Researcher: What is the target, and where does the binder sit?

Modeller: The target is shikimate kinase from Sphaerobacteraceae. The binder, a nanobody, sits against two helical stretches and an adjoining loop. Every structure and binding outcome here is a computer prediction, with no experimental measurement behind it.

Researcher: The target sequence is: MRIAVVGVCASGKTTIVRALRQAGYDAYVVAQEHSIIPDLWRRSRPDHVVVLEADLETIRQRRGPAWPEWLYRTQCDRLADARANATVTIDTGALTVDETVRAILAAIESRE

The starting nanobody is: EVQLVESGGGLVQAGGSLRLSCVASGIDLSGTLLAWYRQPPGNERDWVATIFSSRTRYADSVKGRFTVSRDNAKNTLYLQMNSLEPEDTATYYCWDLAYDIWGQGTLVTVSS

Co-folded model of the target and the binder:
């Protein structure tokens, strides 16, 4: 089972993928937020795509107050196809790593 | 204070069986994601098994021989190891996702 994780910069992708791998899952990041290809995430043929979200205020707390709004919005736009096809979309500003991972795995389990 | 303590390791002959325990204090293990890892002498820690909710996952090298289970009343994670091989010789660790903590380990030595 292959789990593609996408989201805007500083949404927690690397942290969540590391936790999923440590739990024994085949998870990986796709840099969809940097791609002009709308469905880049499909090229690795994942069984599930997971979208991590955070609002601009949260991103600025993590990256600094000067993080550009135009970049944030561009990245959100590039995630539109993944969001439309996501097994789950999770707001990481509202959850801990543990809560996020458990929500991902619960969503995957309900599809099986 | 949150702690995980492994026990049940020892010396066993090839083909034998051993049951490891991981007792938690300061946290409730019910419903959490828990994993067993092992570290062979001179090597990195390798994932062995994960339990989340009612689901279990196993590394290919132990599938069919090892069983992970949980006793919520005793706040304890178990690893039943059957048909042991010399290659199973390692220090065994339990890991909890929620607190990202490890136990101190219990040594298993399988003699030929």
């Amino acid at each position: 089972m292959r789990i593609a994780v996408v989201g805007v910069c500083a949404s927690g992708k690397t942290t969540i993928v590391r936790a999923l791998r440590q739990a024994g899952y085949d998870a990986y990041v796709v840099a969809q937020e940097h791609s002009i290809i709308p469905d880049l995430w499909r090229r690795s043929r994942p069984d599930h795509v997971v979208v991590l979200e955070a609002d601009l205020e949260t991103i600025r707390q993590r990256r600094g107050p000067a993080w550009p709004e135009w970049l944030y919005r561009t990245q959100c736009d590039r995630l539109a196809d993944a969001r439309a096809n996501a097994t789950v979309t999770i707001d990481t500003g509202a959850l801990t790593v543990d809560e996020t991972v458990r929500a991902i795995l619960a969503a995957i389990e309900s599809r099986e | 204070e949150v702690q995980l303590v492994e026990s049940g390791g020892g010396l066993v002959q090839a083909g034998g069986s051993l049951r490891l325990s991981c007792v938690a204090s300061g946290i409730d293990l019910s419903g959490t994601l828990l994993a067993w890892y092992r570290q062979p002498p001179g090597n990195e820690r390798d994932w062995v098994a994960t339990i989340f909710s009612s689901r279990t996952r196993y590394a290919d090298s132990v599938k069919g021989r090892f069983t992970v289970s949980r006793d919520n009343a005793k706040n304890t994670l178990y690893l039943q190891m059957n048909s042991l091989e010399p290659e199973d010789t390692a220090t065994y660790y339990c890991w909890d996702l929620a607190y990202d903590i490890w136990g101190q380990g219990t040594l298993v030595t399988v003699s030929s």

With each chain numbered sequentially, not by an antibody scheme, what touches what?

Modeller: The nanobody's L33, Y37, W47, T50 and W95 gather around target Q22, A23 and G24, with Y37 and T50 hydrogen-bonding to the backbone. Its R57 reaches target G24 and Y25. Its F52, R55, L97 and A98 line the other helical stretch, from target D98 to E109. This design is the first reference, and any variant that improves on the reference replaces it.

Researcher: What does L97D, in CDR3, do in the first trial?

Modeller: Computed binding goes down sharply. The leucine rests against target D98 and V101, whereas the variant has no reliable placement. Aspartate probably removes a nonpolar contact with the valine while bringing a negative charge near the target's own.

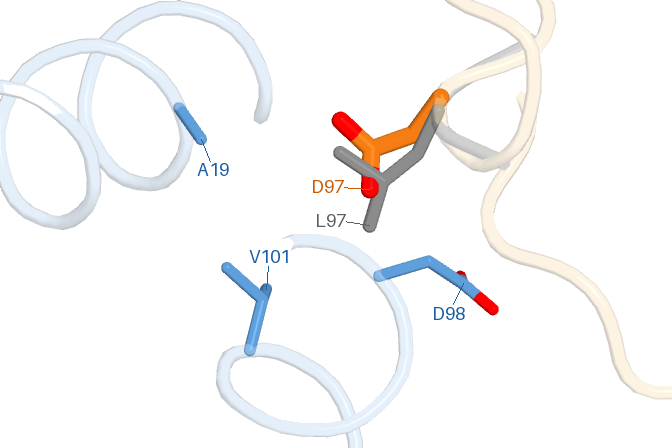
L97D overlaid on the reference pose near target A19, D98 and V101, with the old side chain gray, the new one orange and target residues blue. Throughout, dashed lines are the polar contacts of just the one model drawn; the discussion ignores those that don't recur across predictions.

Researcher: And F52E+W95Q?

Modeller: Computed binding falls a long way. F52 in CDR2 lies against target R102 and L105, and W95 in CDR3 against target Q22 and A23. With both aromatic rings exchanged for polar side chains, no dependable complex emerges. Lost packing is a plausible cause, though either mutation could be responsible.

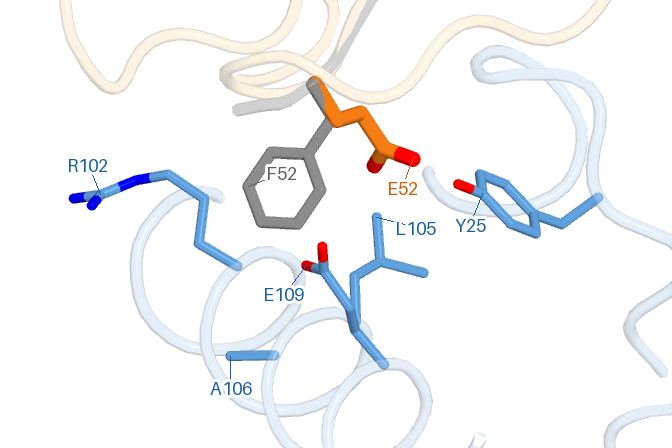
F52E on the reference pose, near target R102, L105 and A106.

Researcher: How does L33Y+S54N+L97F+A98S fare?

Modeller: It takes computed binding far down, and the pose becomes uncertain. In the reference, L33 in CDR1 touches target A23, L97 and A98 meet target D98, and S54 has no stable partner. The larger rings at 33 and 97 may crowd the interface, but that cannot be separated from the other mutations.

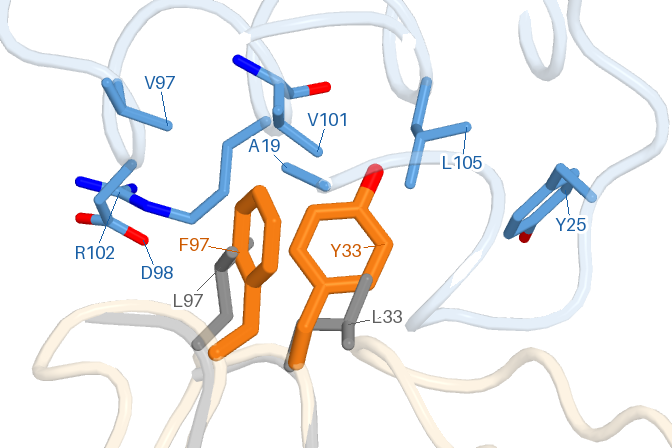
L97F and L33Y on the reference pose, with target D98, V101 and L105.

Researcher: What about L33N+S54V+R55K+L97I?

Modeller: Again computed binding drops steeply, with no trustworthy pose to inspect. Asparagine puts a polar group where leucine meets target A23, isoleucine reshapes the side chain facing target V101, and lysine replaces the arginine beside target E109. Any of these might contribute.

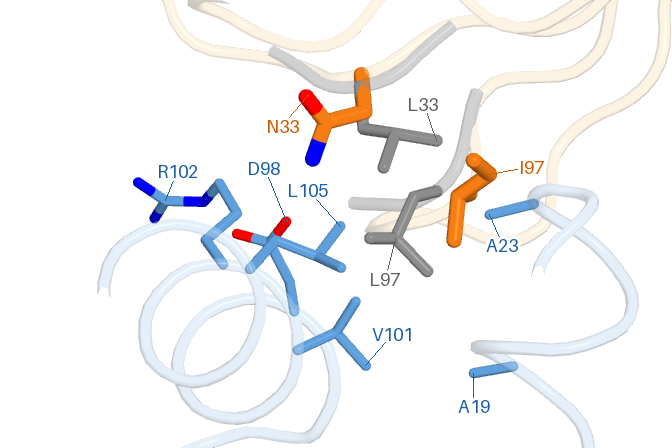
L97I and L33N on the reference pose, with target A23, D98 and V101.

Researcher: What happens with R55Y alone?

Modeller: Computed binding goes up, so R55Y enters the reference. This CDR2 position leans on target E109 both before and after, and a stiff, flat ring may simply pack there better than a flexible arginine. The gain comes even though binder R57 loses its hydrogen bond to the backbone of target G24.

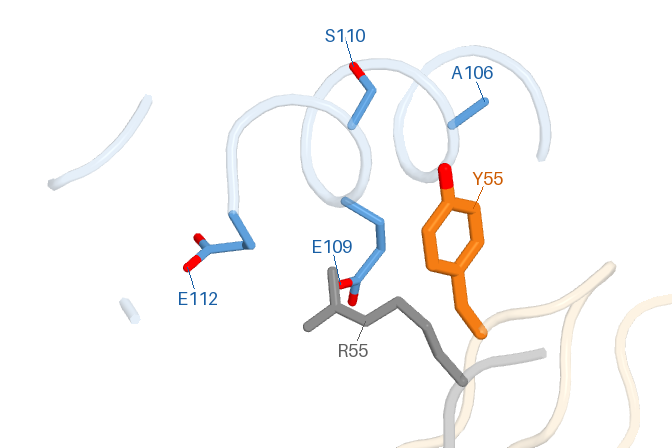
R55Y beside target A106, E109 and S110.

Researcher: On that reference, what does L33V+R57N+W95P+L97R give?

Modeller: A large fall in computed binding. The original residues touch target Q22, A23, Y25, D98 and V101, and their replacements cannot be placed with confidence. Shorter side chains at 33 and 57, a backbone-constraining proline at 95 and a charge at 97 could each disturb that packing.

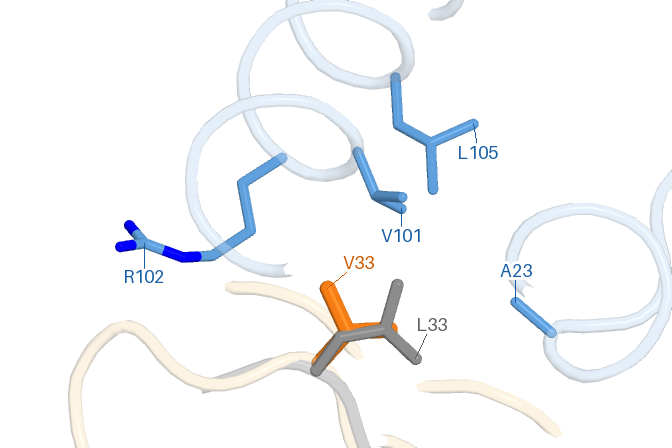
L33V on the reference pose, near target A23, V101 and L105.

Researcher: And A98E, in CDR3?

Modeller: Computed binding is essentially unchanged, and the reference keeps alanine. The glutamate still touches target D98, now bringing two negative charges close together. That would ordinarily be unfavorable, so perhaps water screens the charges here.

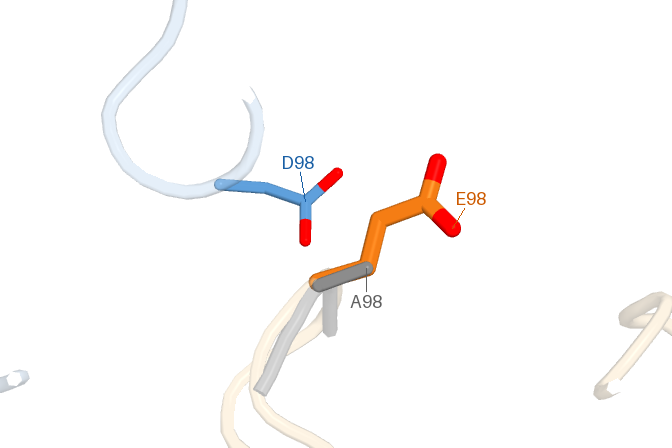
The binder's A98E next to target D98.

Researcher: What comes of T50M+Y55S+W95H+D100L?

Modeller: Computed binding goes down heavily, leaving no clear pose. In the reference, T50 hydrogen-bonds to the backbone of target A23, and methionine has no hydroxyl to offer. The variant also shrinks the side chains facing target E109 and Q22, and replaces D100, which grazes target Q22. The blame cannot be divided among them.

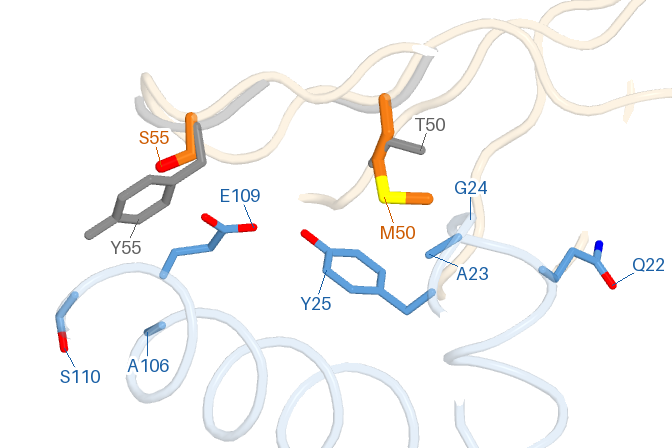
T50M and Y55S on the reference pose, with target A23, G24 and E109.

Researcher: What does F52Y do by itself?

Modeller: It lowers computed binding greatly. Phenylalanine contacts target R102, L105 and A106 in this reference; tyrosine keeps the first two and loses A106, while binder R57 regains its bond to target G24. Those small shifts hardly explain so large a fall. My inference is that the added hydroxyl is poorly accommodated against this largely nonpolar patch.

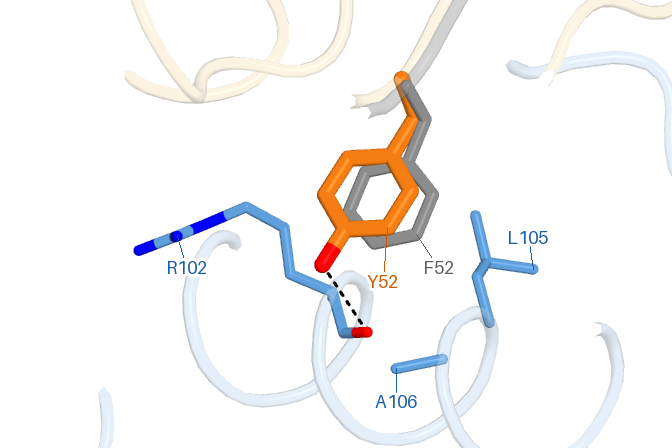
F52Y against target R102, L105 and A106.

Researcher: And the pair L33A+Y55F?

Modeller: Computed binding ends up far lower. Alanine loses the leucine's contact with target A23, the ring at 55 touches target Y25 instead of E109, and binder L97 comes away from target D98. Either lost bulk at 33 or the missing hydroxyl at 55 might loosen the fit.

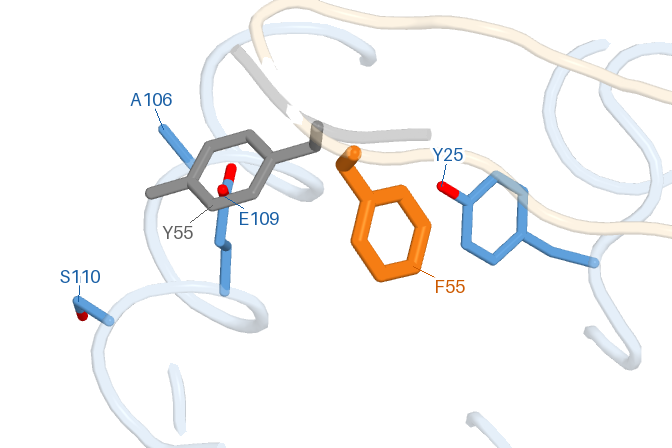
Y55F with target Y25, A106 and E109.

Researcher: How about S54F+A98K?

Modeller: Computed binding rises, and both mutations join the reference. Lysine touches target D98 as alanine does, and its positive charge may suit that acid, although no salt bridge is predicted. Position 54 in CDR2 has no lasting target contact as either serine or phenylalanine. Charge is a tempting explanation, but the lysine is not tested alone, and glutamate there has little effect.

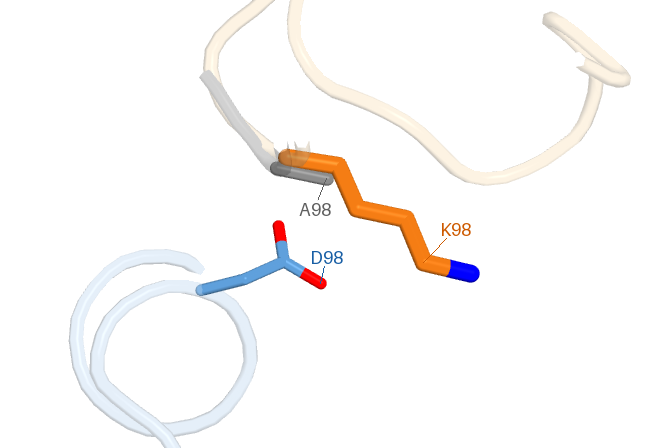
The binder's A98K next to target D98.

Researcher: What does the trial of L33V+W95H show?

Modeller: A steep decline in computed binding, with no settled placement. Both original side chains touch target A23, and W95 also covers target Q22. The smaller replacements may leave that alanine, which has little reach of its own, poorly enclosed.

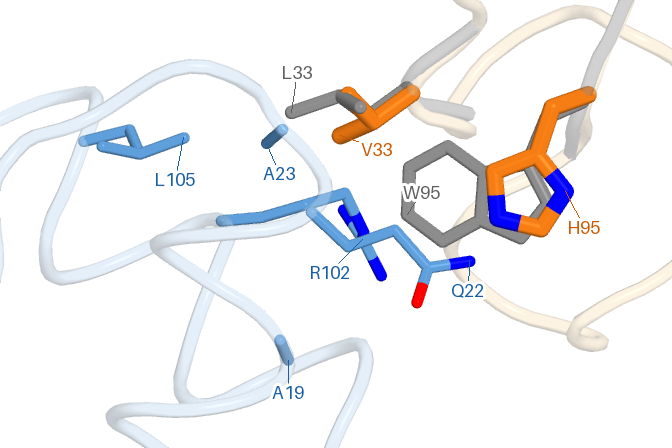
L33V and W95H on the reference pose, near target Q22 and A23.

Researcher: And Y55S on its own?

Modeller: Computed binding goes down. Serine trades the ring's packing against target E109 for a hydrogen bond to it, and binder R57 recovers its bond to the backbone of target G24. Since tyrosine outdoes both serine and arginine, its broad ring seems worth more here than those hydrogen bonds.

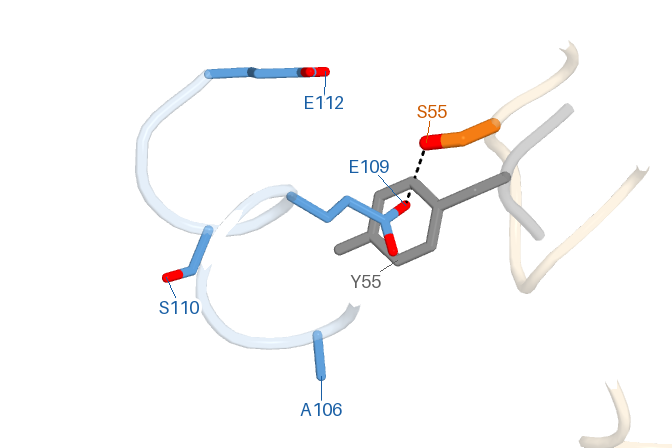
Y55S beside target A106, E109 and S110.

Researcher: What about F52Y+L97S?

Modeller: That sends computed binding far down, and the complex is no longer well defined. In this reference F52 rests on target L105, and L97 on target D98 and V101. F52Y is already costly alone, and serine probably gives up nonpolar contact as well.

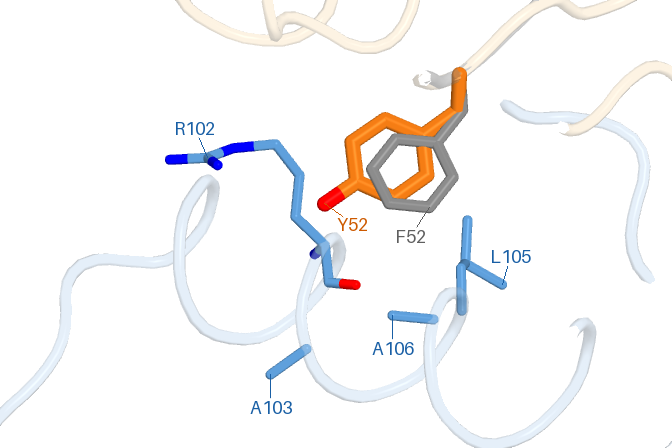
F52Y on the reference pose, near target R102, L105 and A106.

Researcher: How does G31L+T50S+Y55V+R57Y compare?

Modeller: Its computed binding is much lower, and its contacts are too uncertain to read. G31 in CDR1 just brushes target R102, so leucine may lack room. The other mutations alter the residue bonded to target A23 and those lying against target E109 and Y25. No single cause stands out.

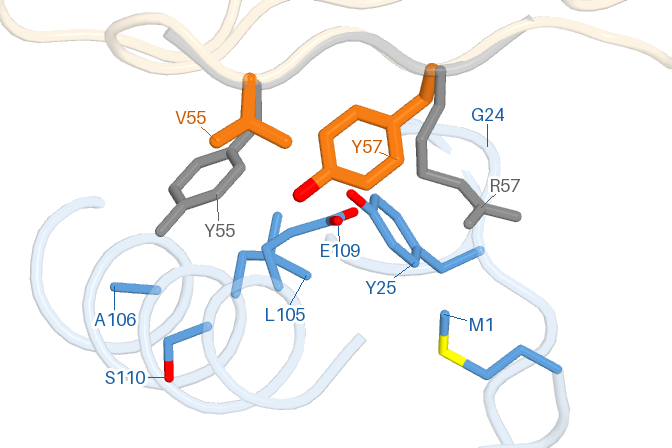
R57Y and Y55V on the reference pose, with target G24, Y25 and E109.

Researcher: And W95L+D100W?

Modeller: Computed binding drops a great deal, without a credible pose. Both CDR3 residues engage target Q22 in this reference, W95 through packing and D100 through a hydrogen bond. A tryptophan at 100 apparently cannot make up for removing the ring at 95 and the aspartate together.

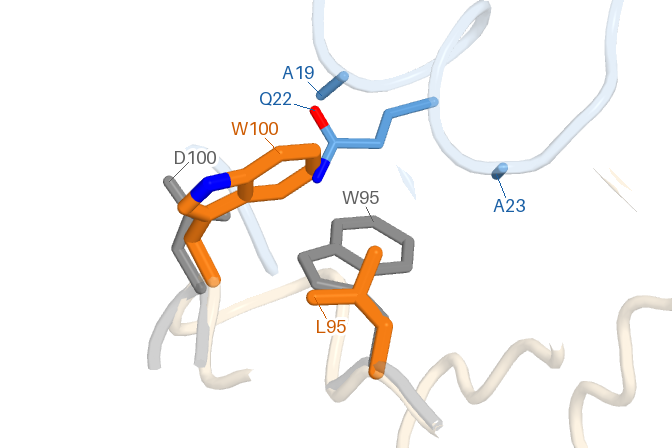
D100W and W95L on the reference pose, near target A19, Q22 and A23.

Researcher: What does D28T+T32L+L33I+S53R do?

Modeller: Computed binding goes up, and all four are carried forward. Where L33 touches target A23, isoleucine lies against target V101, R102 and L105, and binder L97 gains contact with target A19. Position 28 has no steady contact either way, 32 loses its faint touch on target D98 and R102, and R53 only skims target A106. The branched isoleucine fitting against the helix is the most visible explanation, but no trial isolates it.

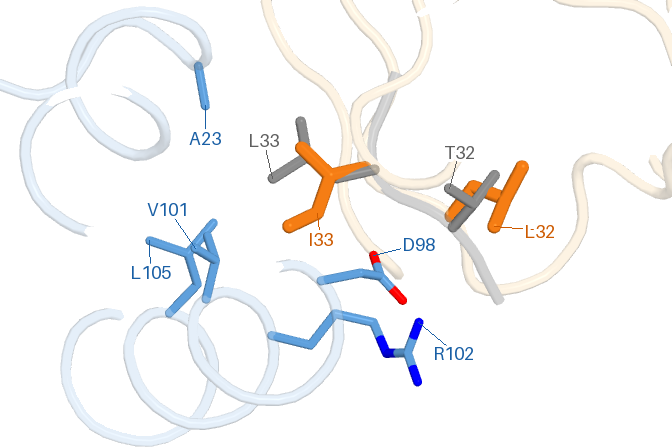
L33I and T32L with target A23, V101, R102 and L105.

Researcher: What happens with G31I+R53Y?

Modeller: Computed binding falls sharply, and the nanobody has no convincing placement. G31 and R53 make only glancing contact with target R102 and A106, respectively, so lost contacts explain little. The new side chains may clash, or CDR1 may need glycine's backbone freedom.

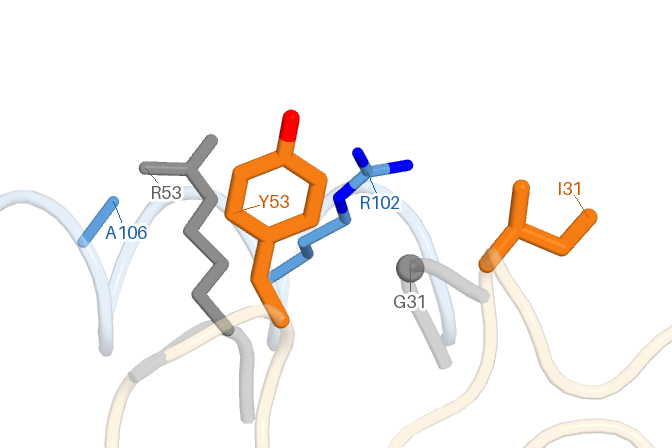
R53Y and G31I near target R102 and A106.

Researcher: And Y55N+R57Q+L97I+D100A?

Modeller: Computed binding goes down by a wide margin, with no reliable pose. The variant removes the ring against target E109 and neutralizes R57, which in this reference touches target Y25 and forms a salt bridge with E109. It also reshapes the leucine against target A19, D98 and V101, and trims the aspartate near target Q22. Several losses may add up.

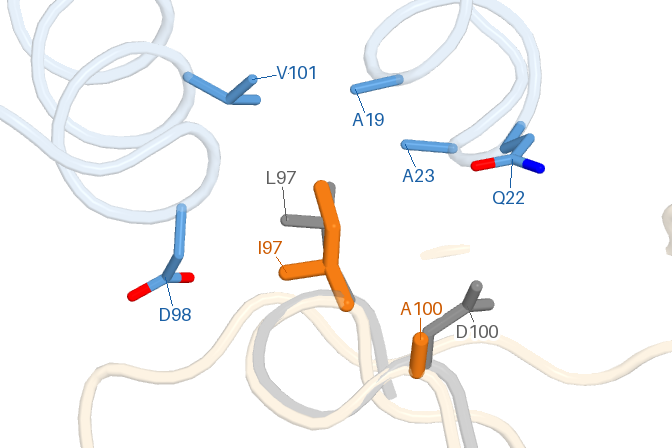
L97I and D100A with target A19, Q22, D98 and V101.

Researcher: Which design is best overall?

Modeller: The one carrying D28T+T32L+L33I+S53R+S54F+R55Y+A98K. Its computed binding is far above the starting design's, and its interface is predicted with confidence. Its sequence is: EVQLVESGGGLVQAGGSLRLSCVASGITLSGLILAWYRQPPGNERDWVATIFRFYTRYADSVKGRFTVSRDNAKNTLYLQMNSLEPEDTATYYCWDLKYDIWGQGTLVTVSS

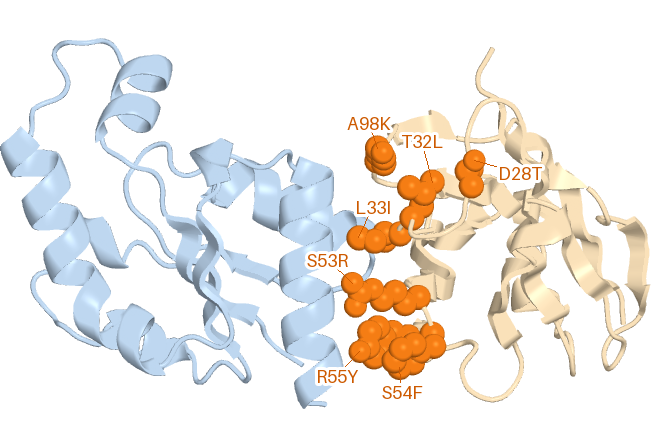
The whole final complex, with the target pale blue, the binder pale orange and side chains that differ from the start as orange spheres.

Researcher: So what does this target want from a binder?

Modeller: The predictions favor closely fitted nonpolar side chains along the target helix bearing V101, R102 and L105: isoleucine at binder position 33, phenylalanine at 52 and leucine at 97. Beside target E109 they favor tyrosine at 55, with binder R57 supplying a salt bridge. Around target Q22 to G24, the best design keeps W47 and W95 for packing and Y37 and T50 for backbone hydrogen bonds, though none of these is tested alone. Binder position 98 looks tolerant, with lysine a reasonable choice opposite target D98.

The clearest things to avoid, by these predictions, are aspartate at 97, an added hydroxyl at 52 and trading the ring at 55 for a small hydrogen-bonding residue. Every variant that replaces W95 or G31 also has much lower computed binding, although always alongside other mutations. On this surface, well-fitted packing appears to count for more than extra hydrogen bonds.